Biochemist: A lone tryptophan stands out at this site, on a strand among helices and loops. The target is a DUF6894 domain-containing protein from Rubellimicrobium rubrum, and the binder is a nanobody, numbered sequentially rather than by an antibody scheme.

The target sequence is: MPRYFFNIEDDRHLSDQVGVVLPDLEAARVTAVATSGAIIKDHAKRFWPDPNWKMRVTDEQGSIVCDLSFTGTVGAS

The starting binder is: EVQLVESGGGLVQAGESLRLSCAASGSLSIAFLMGWYRQPPGKQREGVAAINIFGGTKYAESVKGRFAISKANAKNTVYLQMNSLRPEDTAVYYCKVDTWDADYWGQGTQVTVSS

The two are predicted to dock like this:
């Protein structure tokens, strides 16, 4: 079963040098969505000062499995 | 925002075991990466073991097969089981937790292994 790496690519740039073994590409993409949602939910106040979340999932060869982005804009006051 | 407190260090004889604990003041279920680092006397801090949010683990080559990292999300605690300790394992051991907000470090716990 392949290993996938889940990197947070915003200004913090948290690199996942550990990874996790998952059955296939579909499982990795679902995991990326679920994990991104959980982290954003828990850190909702962190999101708005800099409304930009990016996660890049790669395989062991460094090929991109998926890129996720969550962005927001605030209306002019 | 997260405080980390290490415990379980001490003085032991070569070949003995120790279990380090790192208790967090906040939830670790959303912590992206957690790990143990050590600083031997007169040397730079080095990585020992890491566990990610998914439960994946990685170890320094010098500790593979002897050390095991684990976490208990219900207790907000990360553990390092250290077996077959050697004098070369003598160091201050630090817990680190990486979240989306920031990296957090513990203050360290001393492990001393006498021959």

Structural biologist: The structures and the changes in binding all come from computation, and none is a laboratory measurement.

Biochemist: What happens with A31P and L33I, in the binder's CDR1?

Structural biologist: A31 has no lasting contact, and L33 only grazes the target's V18. The pair is predicted to be helpful, so this variant becomes the parent on which further changes are made. P31 also lacks a steady partner, and I33 brushes target S15 and D16. Nearby, the backbone of binder I30 gains a hydrogen bond to target D42, and binder F32 trades target D16 for I39. Proline restricts the backbone and may shape the loop, but neither change can be credited alone.

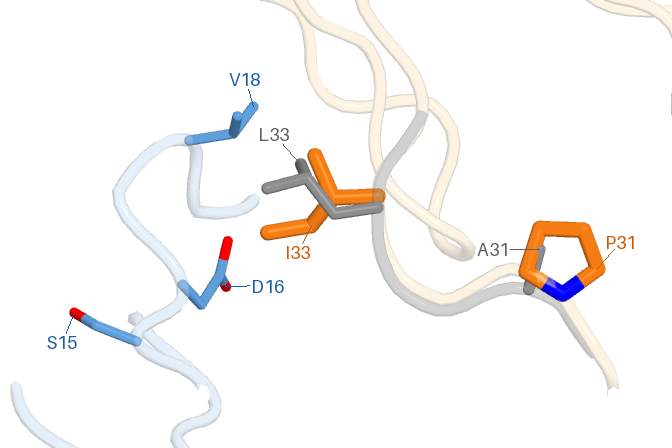
L33I and A31P are shown with old side chains in gray, new ones in orange, and target S15, D16 and V18 in blue. These views use one predicted model apiece and draw its polar contacts as dashes; a bond that most other predictions lack is treated as absent in the text.

Biochemist: What about F32W in CDR1 with N52H in CDR2?

Structural biologist: F32 lies against the target's hydrophobic F6, I8, L14 and I39. N52 hydrogen-bonds to target D16 and the G19 backbone while resting on V18. This variant is predicted to be very harmful, and the parent stays. No reliable pose emerges, so contacts cannot explain the loss, though both replacements are bulkier and may not fit.

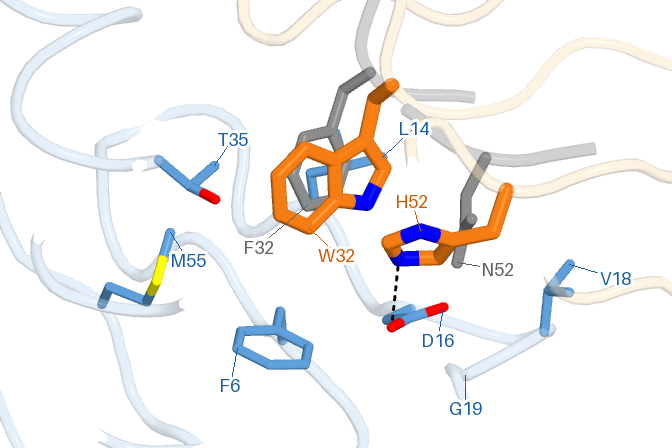
F32W and N52H appear with target F6, L14, D16, V18 and G19.

Biochemist: And S29H with M34V, both in CDR1?

Structural biologist: S29 just reaches D42 on a target helix, while M34 has no stable contact. Together the changes are predicted to be beneficial, and both are kept. H29 hydrogen-bonds to the side chain and backbone of target D42 and packs against D42 and H43. V34 remains without a partner. Histidine's longer reach toward the acid is a plausible reason, although an indirect effect of V34 is possible.

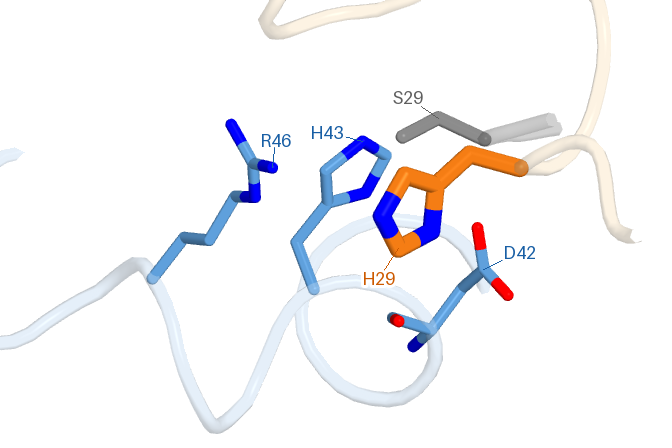
S29H is shown beside target D42, H43 and R46.

Biochemist: Suppose F54L in CDR2 comes with D98E and W100K in CDR3?

Structural biologist: F54 covers target F6, V20, T31 and T35, and D98 leans on target L14. W100 hydrogen-bonds to the target's D10 and touches its I39, H43 and W53. The combination is predicted to be helpful and becomes the parent. L54 retains target F6, V20 and T31, and E98 stays on L14. K100 forms a salt bridge with target D10 and a backbone hydrogen bond to R12, still touching H43 and W53. Binder D103 also pairs with target R12. Better charge matching with this loop may be responsible, but the changes are not separated.

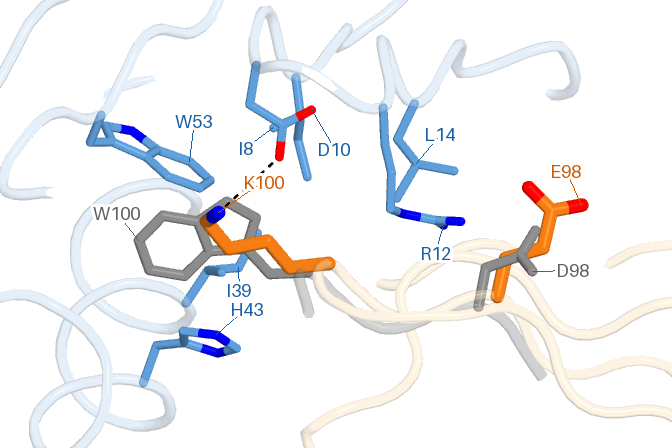
W100K and D98E are drawn with target D10, R12, L14, H43 and W53.

Biochemist: What does I53W do alone, in the binder's CDR2?

Structural biologist: I53 rests on T35 and I39 of the target helix. Tryptophan is predicted to be beneficial and is carried forward. It keeps target I39, reaches the strand residues F6 and I8, and hydrogen-bonds to T35. The large ring probably fills the hydrophobic space between helix and strand, while its NH can serve a polar neighbor. CDR1 adjusts too, with binder I30 reaching target A38 and binder P31 reaching target I8.

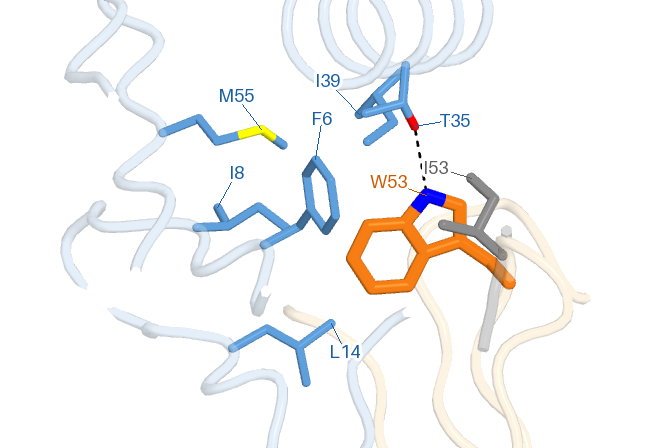
I53W is shown among target F6, I8, T35 and I39.

Biochemist: Back in CDR1, how does I33H fare?

Structural biologist: I33 skims the target loop from L14 to V18. Histidine is predicted to be harmful, so isoleucine stays. H33 packs against target D16, while binder D101 loses its backbone hydrogen bond to target R12. A polar ring may fit this position less well than an aliphatic side chain, despite the closer contact.

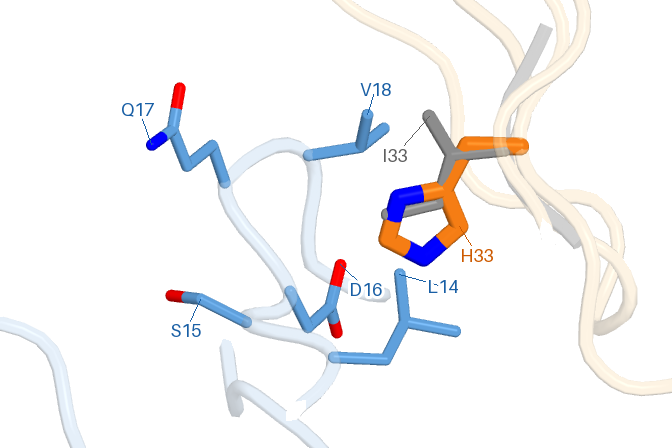
I33H appears alongside the target loop from L14 to V18.

Biochemist: What of I30Y, W53H and T57Q together?

Structural biologist: Binder I30 touches target A38 and I39 and makes a backbone hydrogen bond to H43. Binder W53 spans target F6, I8, T35 and I39, and the backbone of T57 in CDR2 bonds to target R3. The set is predicted to be deleterious and is dropped. Y30 and Q57 preserve those backbone bonds, but Y30 loses A38. H53 bonds to the target's F6 backbone and packs against F6, L14 and D16, leaving the helix. Losing that span may be the cost, though the other changes could contribute.

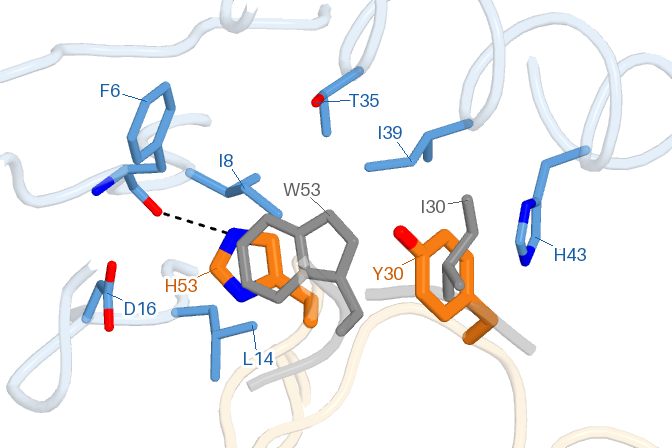
W53H and I30Y are drawn with target F6, L14, D16, T35, I39 and H43.

Biochemist: And N52S with G56Q, in CDR2?

Structural biologist: N52 has its hydrogen bonds to target D16 and G19, and G56 sits lightly against target V18, G19 and V20. This pair is predicted to be strongly deleterious, leaving the parent in place. S52 keeps V18 but makes neither bond, probably because it is too short. Q56 presses on G19 and V20, while binder L54 loses target T31 and binder T57 loses target R3. A side chain at 56 may push CDR2 out of position.

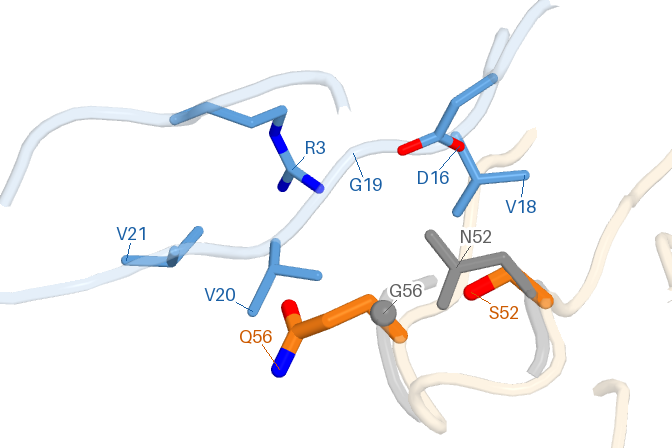
G56Q and N52S are shown near target R3, D16, V18, G19 and V20.

Biochemist: How about H29S, I30L and I33S in CDR1?

Structural biologist: H29 bonds to target D42, I30 lies on target A38 and I39, and I33 skims the target loop. The prediction is that the trio is very harmful, and it is discarded. S29 only grazes D42 and H43, L30 makes backbone bonds to those residues but loses the hydrophobic packing, and S33 has no steady contact. CDR1 seems to lose side-chain support in several places at once.

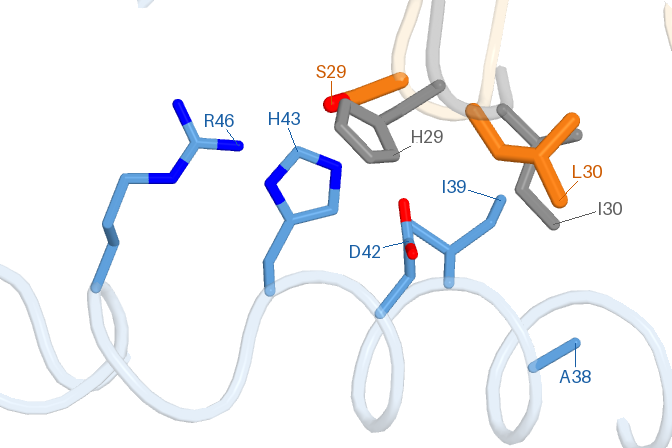
I30L and H29S appear with target A38, I39, D42 and H43.

Biochemist: What follows from I33Y with G56S?

Structural biologist: Both original residues touch the target lightly, I33 along L14 to V18 and G56 along V18 to V20. The variant is predicted to be strongly deleterious and is not kept. Y33 makes only glancing contacts. S56 hydrogen-bonds to the target's G19 backbone and touches V20, but binder L54, T57 and D101 lose their respective contacts with target T31, R3 and R12. The new bond may come at the price of poorer seating overall.

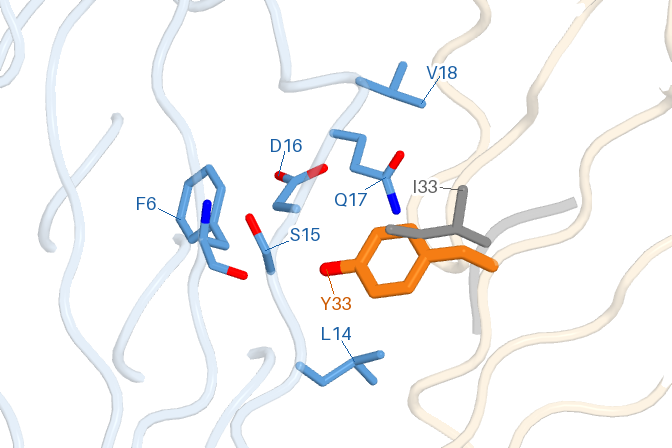
I33Y is drawn with target L14, S15, D16, Q17 and V18.

Biochemist: And A102G, in CDR3?

Structural biologist: A102 scarcely meets target R12. Glycine is predicted to be neutral, and the parent is unchanged. G102 has no lasting contact. Binder K100 and D101 lose their backbone bonds to target R12, but D101 gains a salt bridge to it, so these effects may cancel.

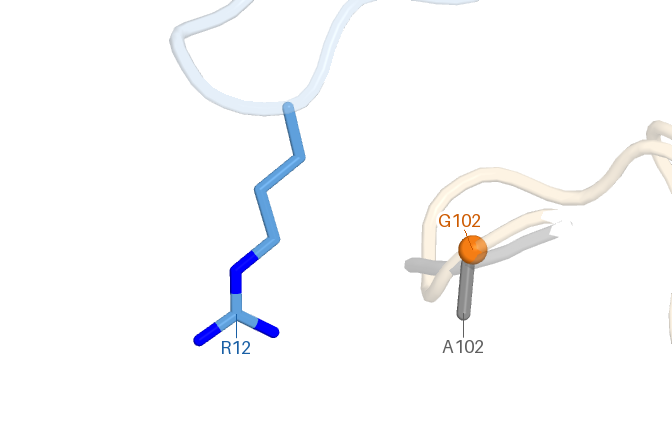
A102G is shown with target R12.

Biochemist: What does I30W do in CDR1?

Structural biologist: I30 sits on target A38 and I39, with its backbone bonded to H43. The swap is predicted to be harmless, with no clear gain, so I30 stays. W30 preserves those contacts and adds target D42, while binder P31 loses target I8 and L14. There appears to be room for a large ring, with its extra packing offset next door.

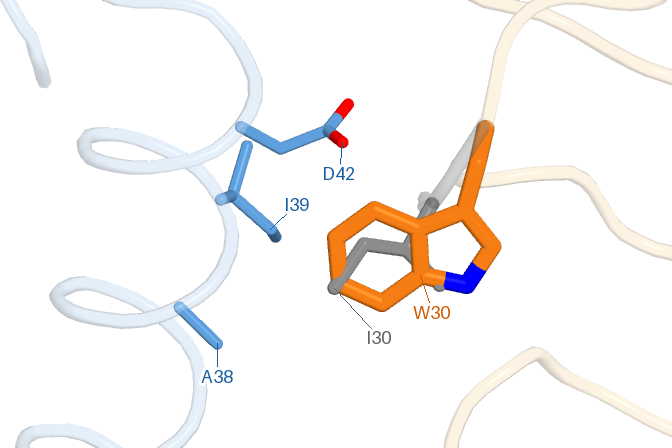
I30W appears beside target A38, I39 and D42.

Biochemist: How does I33T do when paired with G56S?

Structural biologist: In the parent, I33 and G56 brush overlapping stretches of the target loop around V18. Changing them this way is predicted to be very harmful, and the parent stands. T33 grazes only V18. S56 again bonds to the target's G19 backbone, and binder T57 again loses target R3. That recurrence suggests a need for glycine, though T33 could share the blame.

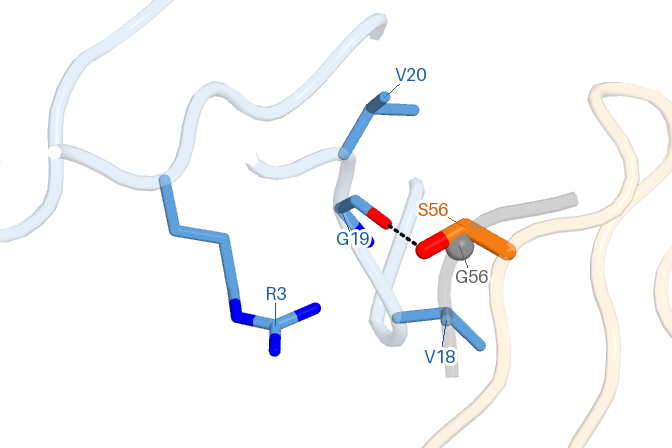
G56S is drawn with target R3, V18, G19 and V20.

Biochemist: What about N52M in CDR2 with D101Q in CDR3?

Structural biologist: N52 bonds to target D16 and G19, while D101 has a backbone bond to target R12 and a salt bridge with R46. The result is predicted to be strongly deleterious, so neither change is retained. M52 lies against target D16, Q17 and V18 without hydrogen bonds, and Q101 hardly reaches R12. Binder W53 also loses its bond to target T35. Packing probably cannot replace the polar links lost from both loops.

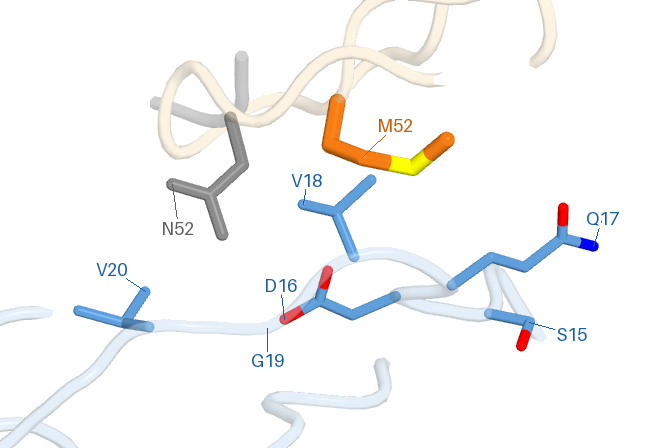
N52M is shown along target D16, Q17, V18 and G19.

Biochemist: And G56I with K100L?

Structural biologist: G56 lightly meets target V18 to V20, and K100 pairs with target D10, bonds to R12 through the backbone and touches H43. This variant is predicted to be very harmful and is set aside. I56 packs against target V18 and V20, but binder L54 loses target F6 and T31, and binder T57 loses R3. L100 touches target I8 and H43 but cannot form the salt bridge. Crowding in CDR2, loss of charge, or both could explain it.

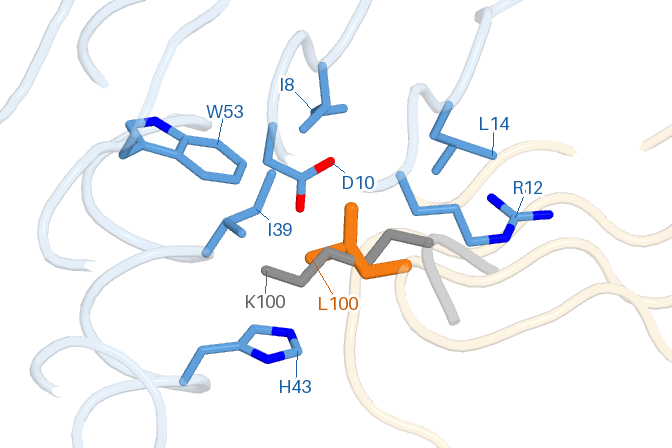
K100L appears with target I8, D10, R12 and H43.

Biochemist: What happens with I30L, P31I and A102S?

Structural biologist: I30 rests on target A38 and I39, P31 now nestles against target I8, L14 and I39, and A102 grazes target R12. Together the changes are predicted to be strongly deleterious, and the parent remains. L30 touches I39 and H43 but loses A38 and its backbone bond. Neither I31 nor S102 holds a contact, and binder F32 takes over I8 and L14. CDR1 may rearrange without its proline, although that change is not isolated.

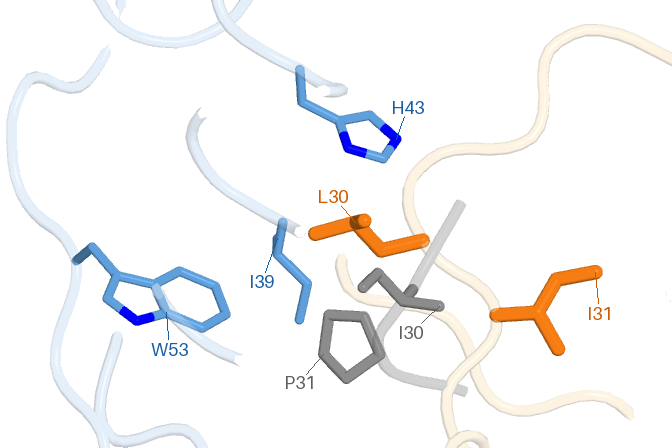
I30L and P31I are shown with target I39, H43 and W53, with the old binder laid onto the new pose.

Biochemist: What does I33Y do by itself?

Structural biologist: I33 has only its light contacts with target L14 to V18. Even so, tyrosine is predicted to be very harmful and is rejected. Y33 packs against V18, but binder I30 loses target A38 and its bond to H43, and binder P31 loses target I8. The ring probably displaces the rest of CDR1. It could also account for the earlier loss when paired with G56S.

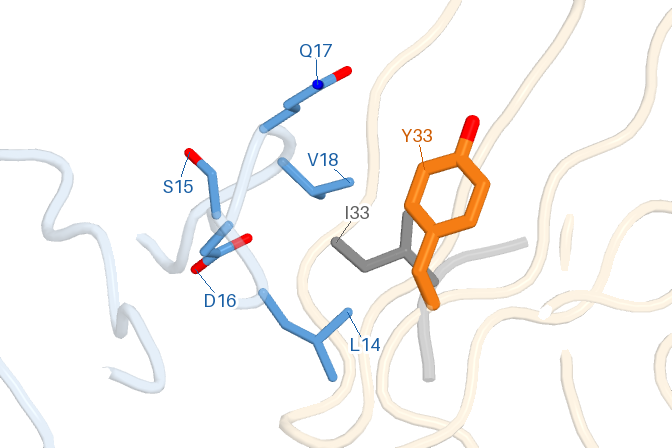
I33Y is shown beside the target stretch from L14 to V18.

Biochemist: Which design comes out best overall?

Structural biologist: It is the parent established by I53W, which also carries S29H, A31P, L33I, M34V, F54L, D98E and W100K. Its predicted binding is far better than the starting binder's, and its interface is modelled with confidence.

Its sequence is: EVQLVESGGGLVQAGESLRLSCAASGSLHIPFIVGWYRQPPGKQREGVAAINWLGGTKYAESVKGRFAISKANAKNTVYLQMNSLRPEDTAVYYCKVETKDADYWGQGTQVTVSS

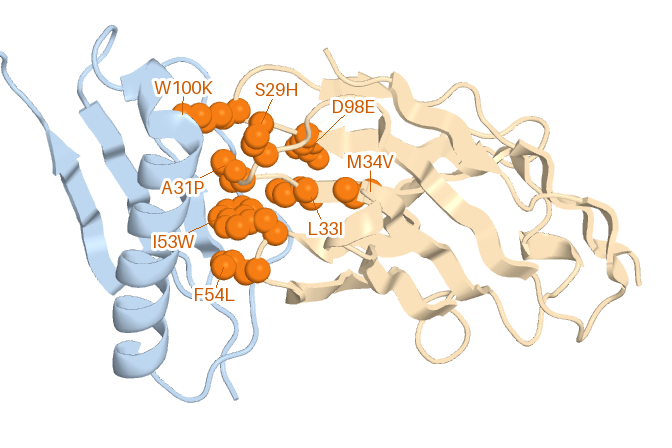
The whole final complex shows the target in pale blue and the binder in pale orange, with side chains that differ from the start as orange spheres.

Biochemist: So what does this target want from a binder?

Structural biologist: In CDR2, the predictions favor tryptophan at 53, the one gain traced to a single change, spanning target F6, I8 and I39 and bonding to T35. Around it they favor asparagine at 52 for target D16 and G19, a hydrophobic residue at 54 for F6 and V20, and glycine at 56, which seems to let binder T57 reach target R3.

In CDR1, they favor histidine at 29 for target D42, isoleucine or tryptophan at 30 over A38 and I39, proline at 31 against I8, L14 and I39, and isoleucine at 33. In CDR3, they favor complementary charges, with binder K100 facing target D10 and binder D101 facing target R46, while 102 tolerates glycine.

They argue most directly against histidine or tyrosine at binder position 33. Replacing N52, adding a side chain at 56 or removing the charge at 100 or 101 also looks costly, though that evidence comes from combined changes. Throughout, they discourage gaining a local contact at the expense of those around it.